An aspartate on a helix of the target, pyrroline-5-carboxylate reductase from Pseudomonadota, is the most distinctive residue of this site: three CDR2 residues of the starting nanobody form hydrogen bonds with it. Next to it lies a largely nonpolar surface that reaches the target's N-terminus.

Target sequence: MTLGFIGTGTIAEAIIDGLAGTAHPVSAILVSPRNADIAARLAERHAHVRIADGNQAVIDGADTVFLAVRPQIAAEVLGALRFRAGQQVVSLIAATSAETLRGWVGPDVTLTQAIPLPFVAQQQGVTAVFPPTPQVMALFDALGTAVPISTQAEYELAGVGSALMGTFFGLLETASGWLAGQGMAPEAARSYVESLVGSVTDVARRHPDRELSVLRADHSTAGGINEQLHAQFTAQGGSTALAHAMQSVLARISGQGTSPER

Starting nanobody (VHH): EVQLVESGGGLVQPGGSLRLSCAASGFTVSQFIMAWYRQAPGKGRELVAGITPKGTAMYADSVKGRFTISRDNAKNTLYLQMNSLRPEDTAVYYCAADSSLYNFNIENLHWGQGTLVTVSS

Modelled complex:
Amino acid sequence: MTLGFIGTGTIAEAIIDGLAGTAHPVSAILVSPRNADIAARLAERHAHVRIADGNQAVIDGADTVFLAVRPQIAAEVLGALRFRAGQQVVSLIAATSAETLRGWVGPDVTLTQAIPLPFVAQQQGVTAVFPPTPQVMALFDALGTAVPISTQAEYELAGVGSALMGTFFGLLETASGWLAGQGMAPEAARSYVESLVGSVTDVARRHPDRELSVLRADHSTAGGINEQLHAQFTAQGGSTALAHAMQSVLARISGQGTSPER
Amino acid sequence: EVQLVESGGGLVQPGGSLRLSCAASGFTVSQFIMAWYRQAPGKGRELVAGITPKGTAMYADSVKGRFTISRDNAKNTLYLQMNSLRPEDTAVYYCAADSSLYNFNIENLHWGQGTLVTVSS
């Protein structure tokens, strides 16, 4: 069985590299010739990866086709292609509805959407899958954690969640930069913040039945500096700013502006 | 040889519960993608629930919150706990196994014979 990738960008590379590192790697992969540098590296690195003559050749040679083109060019690229009836199509294209995708790929394909992150390359991804078919879920479960999504509304929310990646890197940058600016060695400041955040998330994951507010309180002393820092961050609008930013991303993803409809 | 034998179907009133079992032989249920499909009269087969080798469960939207897929590795058995049953859940329920781990090979599905579930007053 052959997987195909339309668009050979960094997320396609991450998935292909991640699959090669699993206990049961995929036997054959066809990639489109663009991006040429990434396609060449993948074919050189993996004996089971071949570069197709073009996008239609990927579709013709693959049992399952991943759509990994940027949203800005998706209509032009996909509108020129022909998919087979019953072919499995997995879209990785950001901020694009199932209805829009269906308009491009046709009514007769089996269409699944997924939101992978670059961490799939190390089998440490978290990937929303909509709708959750067993095969696509098993693929992304092999690349970390697959999260089954049942509705379009939930899928849009998962898209907002995936956008948090940049904000968390920004928090690491802000916290470590402040420590370094106060005189801590930059490498030590970065390592300290990275290790601390890793430990916090590990605690939360080990206690899935505990509310996050309870975990926060358990790791604070009344009147102590943990409590003080969080209270000042919240009072100065930090939590509200995050929620507003997430709502703004939701509005963009949904295409409806400010008012969700039931 | 791979064999799947379903049991536990029957007639039940709306709001009732049933537990389907699928006894597997010829393979270990934790090594395959396992699933329940159903086929209502005059309709095609549709996915009801699945479980990956890693143990991640997924459900069709129409049954989410009411049905629970599970497996017992010691008994090599797949289960479907069906609660809050509705007349539209009436169908033949099939156990399925996919031996082509991560290889999107639909040709490798193995099917049981099916068990009838009827939900009516």
């Amino acid at each position: 069985m052959t997987l195909g990738f339309i668009g050979t960008g960094t997320i396609a590379e991450a998935i292909i590299d991640g699959l090669a590192g699993t206990a049961h790697p995929v036997s054959a992969i066809l990639v489109s010739p663009r991006n040429a540098d990434i396609a060449a590296r993948l074919a050189e690195r993996h004996a089971h990866v071949r570069i197709a003559d073009g996008n239609q050749a990927v579709i013709d040679g693959a049992d399952t086709v991943f759509l990994a083109v940027r949203p800005q060019i998706a209509a032009e690229v996909l509108g020129a292609l022909r998919f087979r009836a019953g072919q499995q199509v997995v879209s990785l294209i950001a901020a694009t509805s199932a209805e829009t995708l269906r308009g491009w790929v046709g009514p007769d394909v089996t269409l699944t959407q997924a939101i992978p992150l670059p961490f799939v390359a190390q089998q440490q991804g978290v990937t929303a899958v909509f709708p959750p078919t067993p095969q696509v879920m098993a693929l992304f479960d092999a690349l970390g954690t697959a999260v089954p999504i049942s509705t379009q509304a939930e899928y849009e929310l998962a898209g907002v969640g995936s956008a948090l990646m940049g904000t968390f890197f920004g928090l690491l940058e802000t916290a470590s930069g402040w420590l370094a600016g106060q005189g801590m060695a930059p490498e030590a400041a970065r390592s300290y913040v990275e290790s601390l955040v890793g430990s916090v998330t590990d605690v939360a994951r080990r206690h899935p039945d505990r509310e996050l507010s309870v975990l926060r309180a358990d790791h604070s002393t009344a009147g102590g500096i943990n409590e003080q820092l969080h209270a000042q961050f919240t009072a100065q609008g930090g939590s509200t700013a995050l929620a507003h930013a997430m709502q703004s991303v939701l509005a963009r993803i949904s295409g409806q502006g400010t008012s969700p409809e039931r | 040889e791979v064999q799947l034998v379903e049991s536990g179907g029957g007639l039940v009133q709306p709001g009732g519960s049933l537990r389907l079992s699928c006894a597997a032989s010829g393979f270990t249920v934790s090594q395959f993608i396992m699933a329940w499909y159903r086929q209502a009269p005059g309709k095609g087969r549709e996915l009801v629930a699945g479980i990956t080798p890693k143990g991640t469960a997924m459900y069709a939207d129409s049954v989410k919150g009411r049905f629970t897929i599970s497996r017992d590795n010691a008994k090599n058995t797949l289960y479907l706990q069906m609660n809050s049953l509705r007349p539209e859940d009436t169908a033949v329920y099939y156990c399925a196994a996919d031996s082509s781990l991560y290889n999107f090979n639909i040709e490798n599905l193995h099917w049981g014979q099916g068990t009838l579930v009827t939900v009516s007053s």

Numbering is sequential along each chain, with no antibody scheme applied, so the aspartate is target D141. The candidates form a ranked series of binder variants, each made from the running best and compared with it. All structures and binding changes described here are a computational model's predictions, and none has been observed in an experiment.

## Candidate 1: S100->D and L101->I

Following S100->D and L101->I, predicted affinity for the target increases greatly relative to the starting design. Both mutations are in CDR3. Position 100 has no steady target contact as either serine or aspartate. I101 keeps the leucine's contact with target H24 and also reaches target A138.

Nearby, binder Y102 gains packing against target L3 and a hydrogen bond to the backbone of target H24, while binder D98 loses its hydrogen bond to target Q135. The loop may be settling into a better fit, though neither mutation can be credited alone. Both are carried forward.

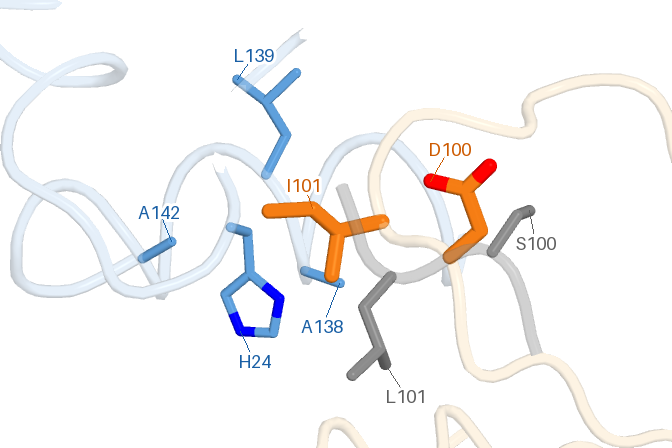
L101->I and S100->D, with old side chains in gray, new ones in orange, and target H24, A138, L139 and A142 in blue. Throughout, dashed lines are the polar contacts of just the one model drawn; the text follows the consensus of the predictions, so the two can differ.

## Candidate 2: G50->S and Y102->F

The G50->S and Y102->F changes seem to hurt predicted binding badly. In CDR2, serine rests against target P134, which the glycine only grazes. In CDR3, Y102 lies among target L3, L19, H24, P25, V26 and L139. Phenylalanine keeps much of this packing and adds target A142, but loses L3, P25 and the hydrogen bond to the H24 backbone. The salt bridge from binder K64 to target E154 also disappears. Either the missing hydroxyl or crowding at position 50 could be responsible, and neither mutation is kept.

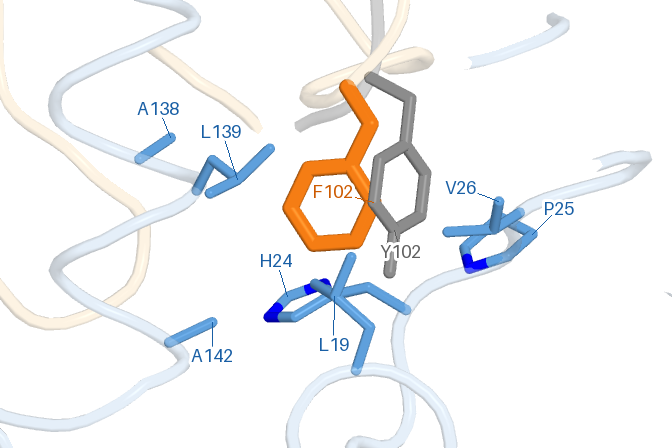
Y102->F among target L19, H24, P25, V26, L139 and A142.

## Candidate 3: T56->S and F104->I

With T56->S and F104->I, the nanobody is predicted to bind far more weakly than the running best, which stays in place. The model gives no reliable pose, so only the old contacts can guide an explanation. T56 in CDR2 hydrogen-bonds to target D141, and F104 in CDR3 spans target T64, Q88, Q135, V136 and L139. Serine retains a hydroxyl, whereas isoleucine may be too short to replace the ring, but the two effects are not separated.

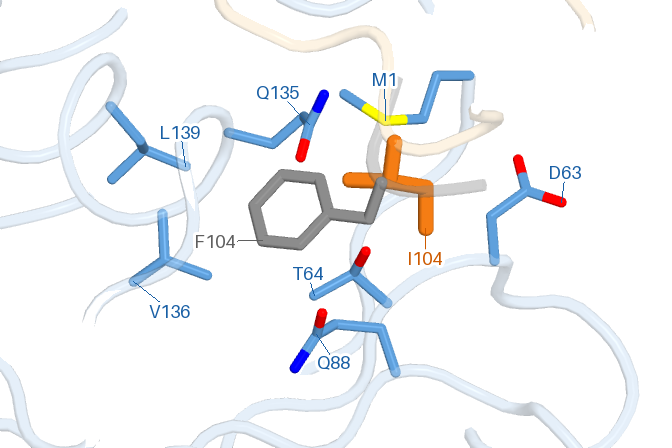
F104->I with target T64, Q88, Q135, V136 and L139.

## Candidate 4: T52->F and I106->H

Think of T52->F with I106->H as a major downgrade to predicted binding. T52 in CDR2 fits against target M137, A138 and D141 and hydrogen-bonds to the aspartate, while I106 in CDR3 only brushes target Q135. The candidate cannot be placed with confidence. A phenyl ring lacks the hydroxyl and is plausibly too bulky this close to the helix, although the histidine may contribute too. Both mutations are dropped.

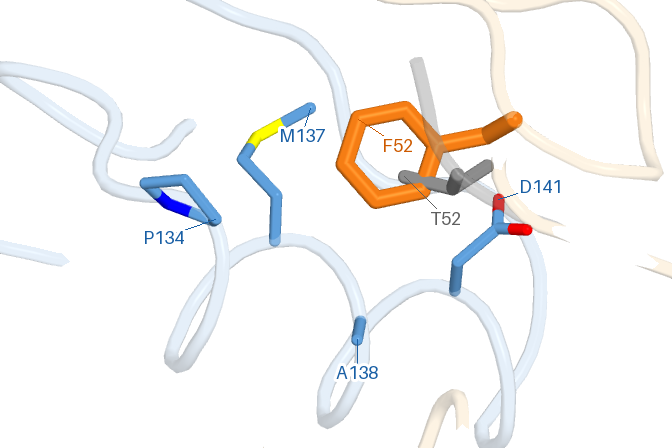
T52->F beside target P134, M137, A138 and D141.

## Candidate 5: I33->P and F104->P

I33->P and F104->P on this target: probable severe impairment, according to the model. I33 in CDR1 covers target P134 and A138, and binder F104 fills the patch around target V136 and L139. Proline offers less reach at either site and constrains the backbone, so it could distort both loops. No dependable pose is available to check this, and the running best is unchanged.

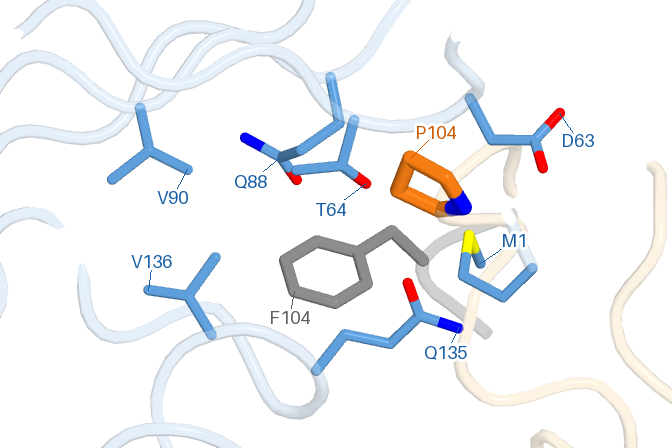
F104->P with target T64, Q88, V90, Q135 and V136.

## Candidate 6: I33->L and Y102->S

I33->L and Y102->S are expected to weaken binding sharply. Leucine changes the branching of the side chain over target P134 and A138. Serine removes the ring that packs among target L3, L19, V26 and L139, which probably leaves that hydrophobic patch poorly covered. The new contacts are unknown because the pose is uncertain, and the pair is set aside.

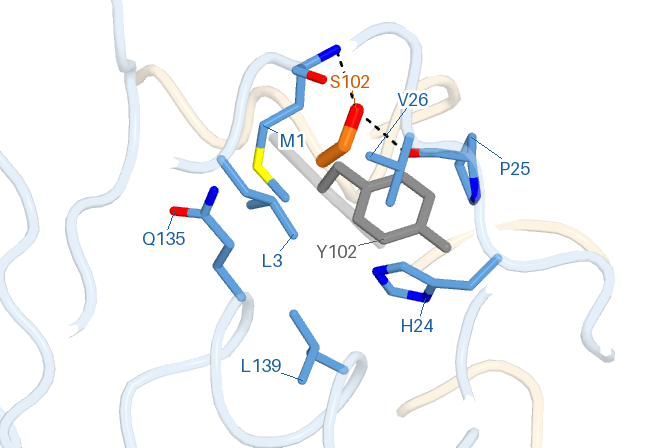
Y102->S near target L3, H24, P25, V26 and L139.

## Candidate 7: L109->W

After L109->W, computed affinity increases over that of the running best. This CDR3 position is at the edge of the interface, where leucine skims target Q135 and tryptophan lightly touches both P134 and Q135. Binder framework residue D61 also gains contact with target S150. The broad indole may cover the start of the target helix better, though such faint contacts explain the gain only in part. W109 is carried forward.

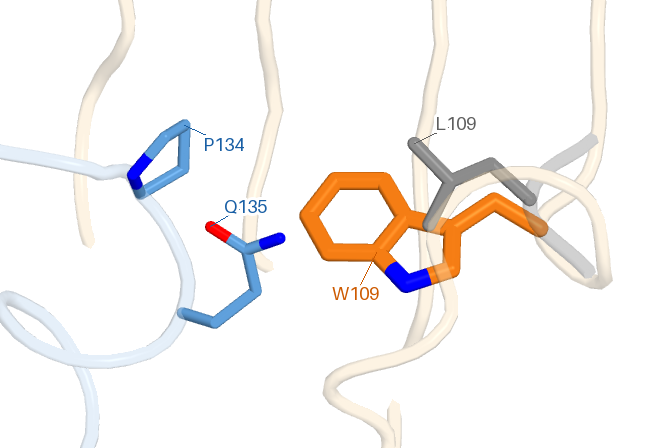
L109->W next to target P134 and Q135.

## Candidate 8: Y102->I

The Y102->I change seems to hurt binding in the model. Isoleucine keeps target L3 and V26 and adds M1, but gives up L19, H24, P25, L139 and the backbone hydrogen bond. Elsewhere, binder W109 settles against target Q135 and binder D61 leaves target S150. Since this is a single mutation, it suggests that hydrophobicity alone is not enough at position 102 and that tyrosine's reach matters. Y102 stays.

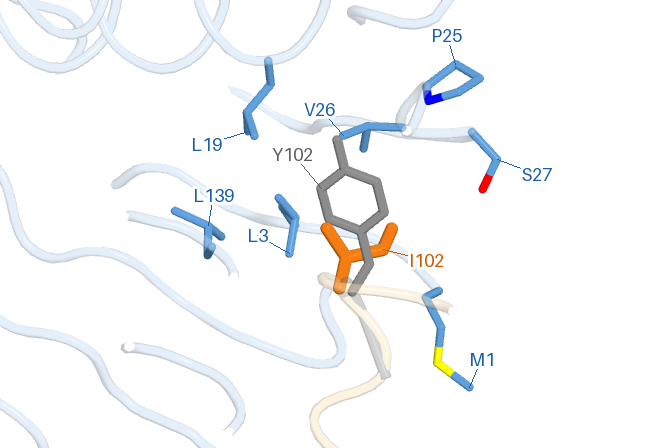
Y102->I among target M1, L3, L19, P25, V26 and L139.

## Candidate 9: A35->M and T52->L

The binder carrying A35->M and T52->L is computed to bind more weakly than the running best. L52 retains the threonine's packing against target M137, A138 and D141 but cannot make its hydrogen bond. In CDR1, M35 presses on target P134, which alanine hardly reaches, and binder I33 loses that proline.

Binder K54 and F104 also lose packing with target D141 and V136, respectively, although binder W109 gains target Q135. The larger side chains may displace their neighbors while costing a polar contact. Neither is kept.

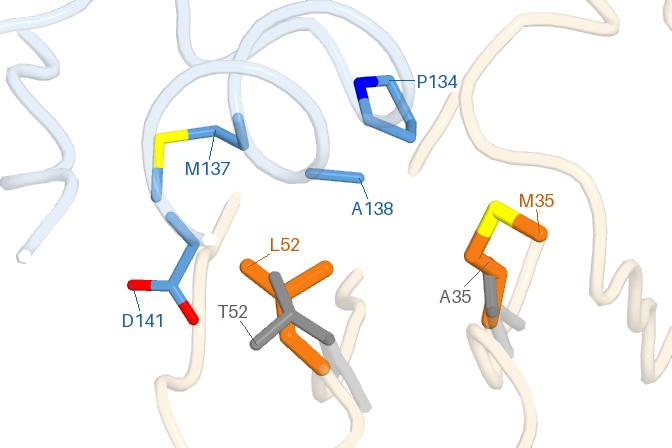
T52->L and A35->M against target P134, M137, A138 and D141.

## Candidate 10: T52->R and I101->L

T52->R with I101->L amounts to a large downgrade in modelled binding, and no trustworthy pose emerges. Arginine could in principle pair with target D141, but it may be too long for the space that threonine occupies against the helix. The other mutation restores the starting leucine where isoleucine touches target H24 and A138, so it may share the blame. The running best stands.

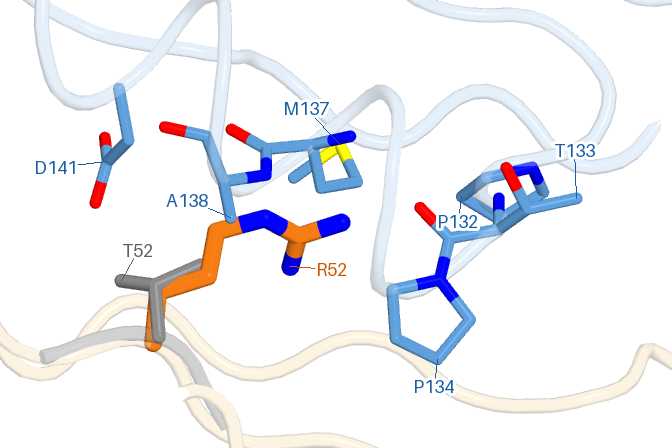
T52->R, laid onto the earlier design's pose, with target P134, M137, A138 and D141.

## Candidate 11: M58->F and N108->D

For M58->F and N108->D, the prediction is a probable impairment. M58 in CDR2 lies on target P132, P134 and M137, and phenylalanine extends this to T133 and P148. Position 108 in CDR3 has no lasting target contact before or after. The backbone of binder F104 gains a hydrogen bond to target Q88, and binder W109 gains packing with target Q135.

These added contacts do not explain the loss, which might come from the rigid ring or the new charge. Both mutations are left out.

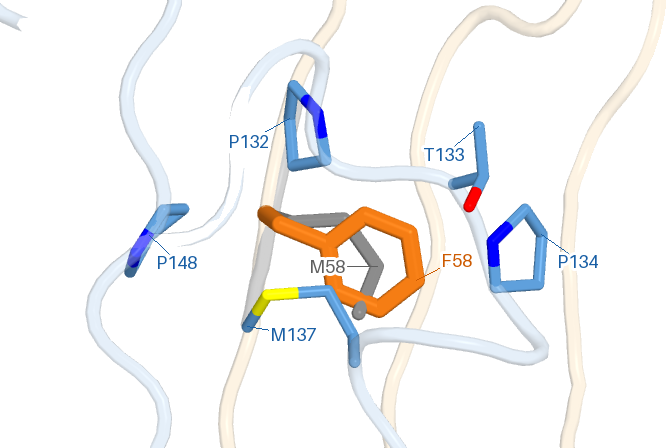
M58->F over target P132, T133, P134, M137 and P148.

## Candidate 12: I33->L and Y102->F

I33->L together with Y102->F is expected to weaken binding greatly. L33 keeps target P134 and A138 and adds Q135. F102 picks up target M1 and A138 but loses L3, P25 and the hydrogen bond to H24. Binder F104 loses target L139, binder K64 replaces D61 in packing against target S150, and binder W109 gains target Q135.

Both candidates with F102 fare poorly, which hints at a role for the hydroxyl, but each carries a second mutation. I33 and Y102 are retained.

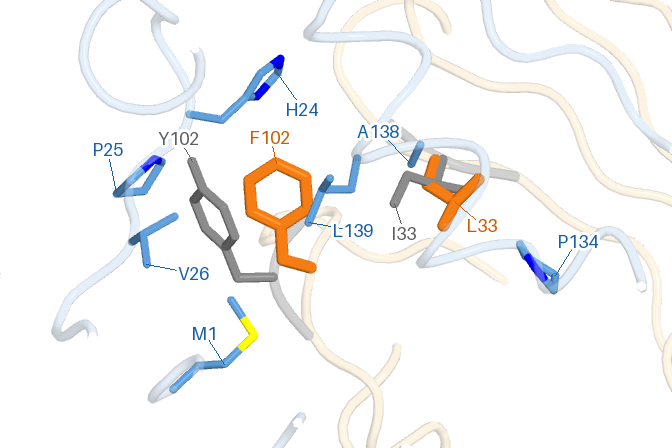
Y102->F and I33->L with target M1, H24, V26, P134, A138 and L139.

## Candidate 13: A35->I

Following A35->I, predicted affinity falls far below that of the running best. Like methionine at this position, isoleucine makes firm contact with target P134 while binder I33 loses it. Binder F104 also leaves target L139 and binder D61 leaves target S150, though binder W109 gains target Q135. Extra bulk here appears to act as a wedge, adding a local contact at the expense of the wider fit. Alanine stays.

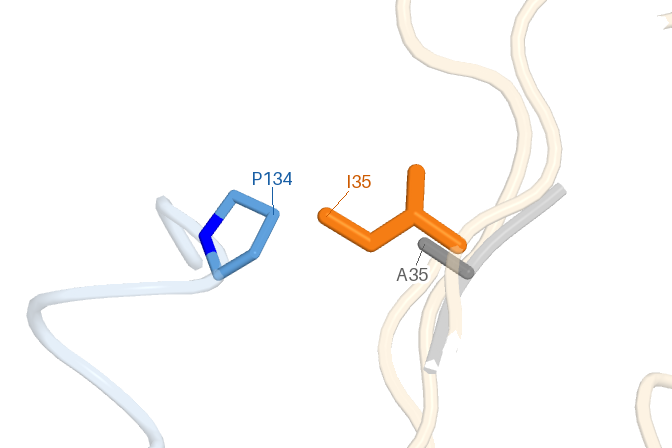
A35->I beside target P134.

## Candidate 14: M58->K

The M58->K change seems to hurt a great deal in the prediction, leaving the binder without a well-defined pose. Methionine lies on a nonpolar ledge formed by target P132, P134 and M137. Lysine is similarly long and flexible, so the likely difficulty is its charge, which would be costly to bury there without a partner. The mutation is not kept.

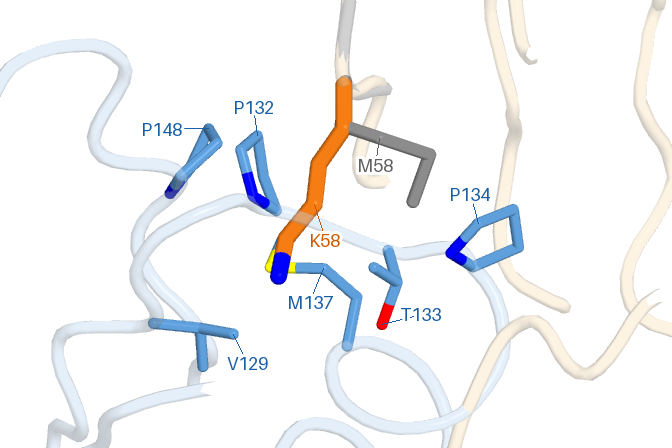
M58->K, laid onto the earlier design's pose, near target P132, P134, M137 and P148.

## Candidate 15: T52->K and M58->E

With T52->K and M58->E, modelled binding is far weaker than for the running best, and the placement is again unreliable. Lysine replaces the compact hydrogen-bonding partner of target D141, and glutamate brings a negative charge to the ledge around target P134 and M137. Either could be harmful, and offering the aspartate a positive charge does not rescue this pair. Both are discarded.

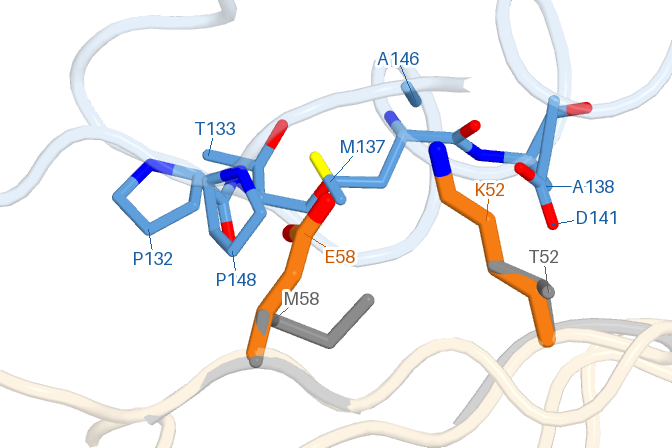
M58->E and T52->K, laid onto the earlier design's pose, with target P132, M137, A138, D141 and P148.

## Candidate 16: A57->I and D98->N

Think of A57->I with D98->N as an upgrade to predicted binding. Position 57 in CDR2 only grazes target P148 with either side chain, and position 98 in CDR3 has no steady target contact as aspartate or asparagine. The visible gain is at binder W109, which now packs against target P134 and Q135. Adding a branched side chain or removing a charge may adjust the binder's own structure, but the direct contacts give no explanation. Both mutations are carried forward.

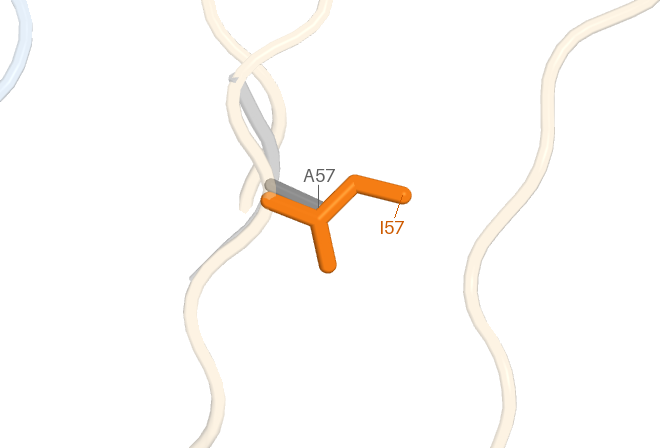
A57->I, with no target residue close enough to be drawn.

## Candidate 17: Y102->Q

Y102->Q on this target: probable impairment of computed binding. In the current running best, Y102 touches target L3, L19 and V26 and no longer shows the hydrogen bond to H24. Glutamine keeps target L3 and V26 and adds packing and a backbone hydrogen bond at S27, but loses L19. The new polar contact apparently does not make up for an aromatic ring in this hydrophobic patch, so tyrosine stays.

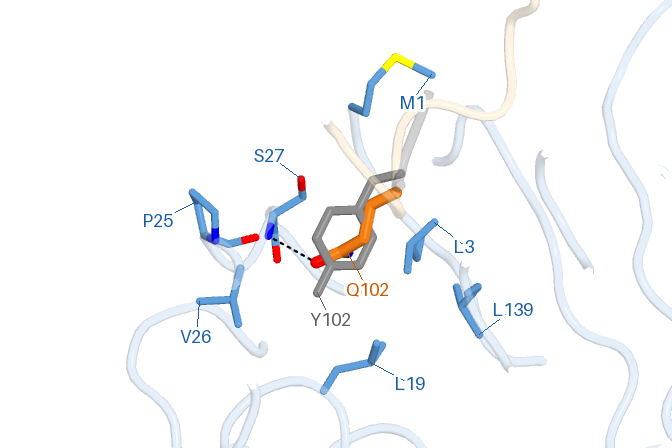
Y102->Q among target L3, L19, V26 and S27.

## The overall best

Candidate 16 ranks highest, combining S100->D, L101->I, L109->W, A57->I and D98->N. It is predicted to bind far better than the starting design, and its interface is modelled with confidence.

Final sequence: EVQLVESGGGLVQPGGSLRLSCAASGFTVSQFIMAWYRQAPGKGRELVAGITPKGTIMYADSVKGRFTISRDNAKNTLYLQMNSLRPEDTAVYYCAANSDIYNFNIENWHWGQGTLVTVSS

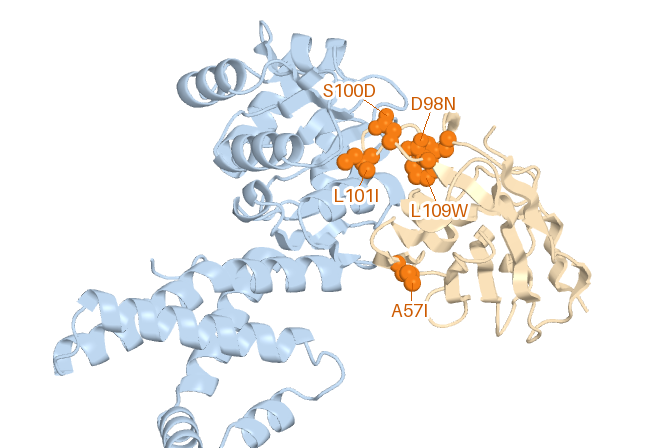
The whole final complex, with the target in pale blue, the binder in pale orange and the side chains that differ from the start as orange spheres.

## What this target wants from a binder

The predictions favor two aromatic anchors in CDR3: Y102 against target L3, L19 and V26, and F104 against target T64, Q88, V90, Q135, V136 and L139. Tyrosine outranks isoleucine and glutamine in single mutations, while the case for F104 rests on its contacts and on paired mutations. Tryptophan is preferred to leucine at binder position 109, beside target P134 and Q135. Binder D100 with I101, and I57 with N98, are supported only as pairs.

At target D141, the predictions favor a hydrogen-bonding cluster of binder T52, T56 and K54, with the lysine reaching the target backbone. Around target P134 they favor nonpolar side chains at binder I33, L47 and M58, with position 35, and possibly 50, kept small. Binder K64 adds polar contacts with target S150 and E154.

The changes to avoid are bulk at binder position 35, charge at 58 and loss of the tyrosine at 102. Paired mutations also argue against large residues at 52 and removal of the ring at 104. An added contact is a poor guide on its own, especially when it displaces a neighbor that already fits.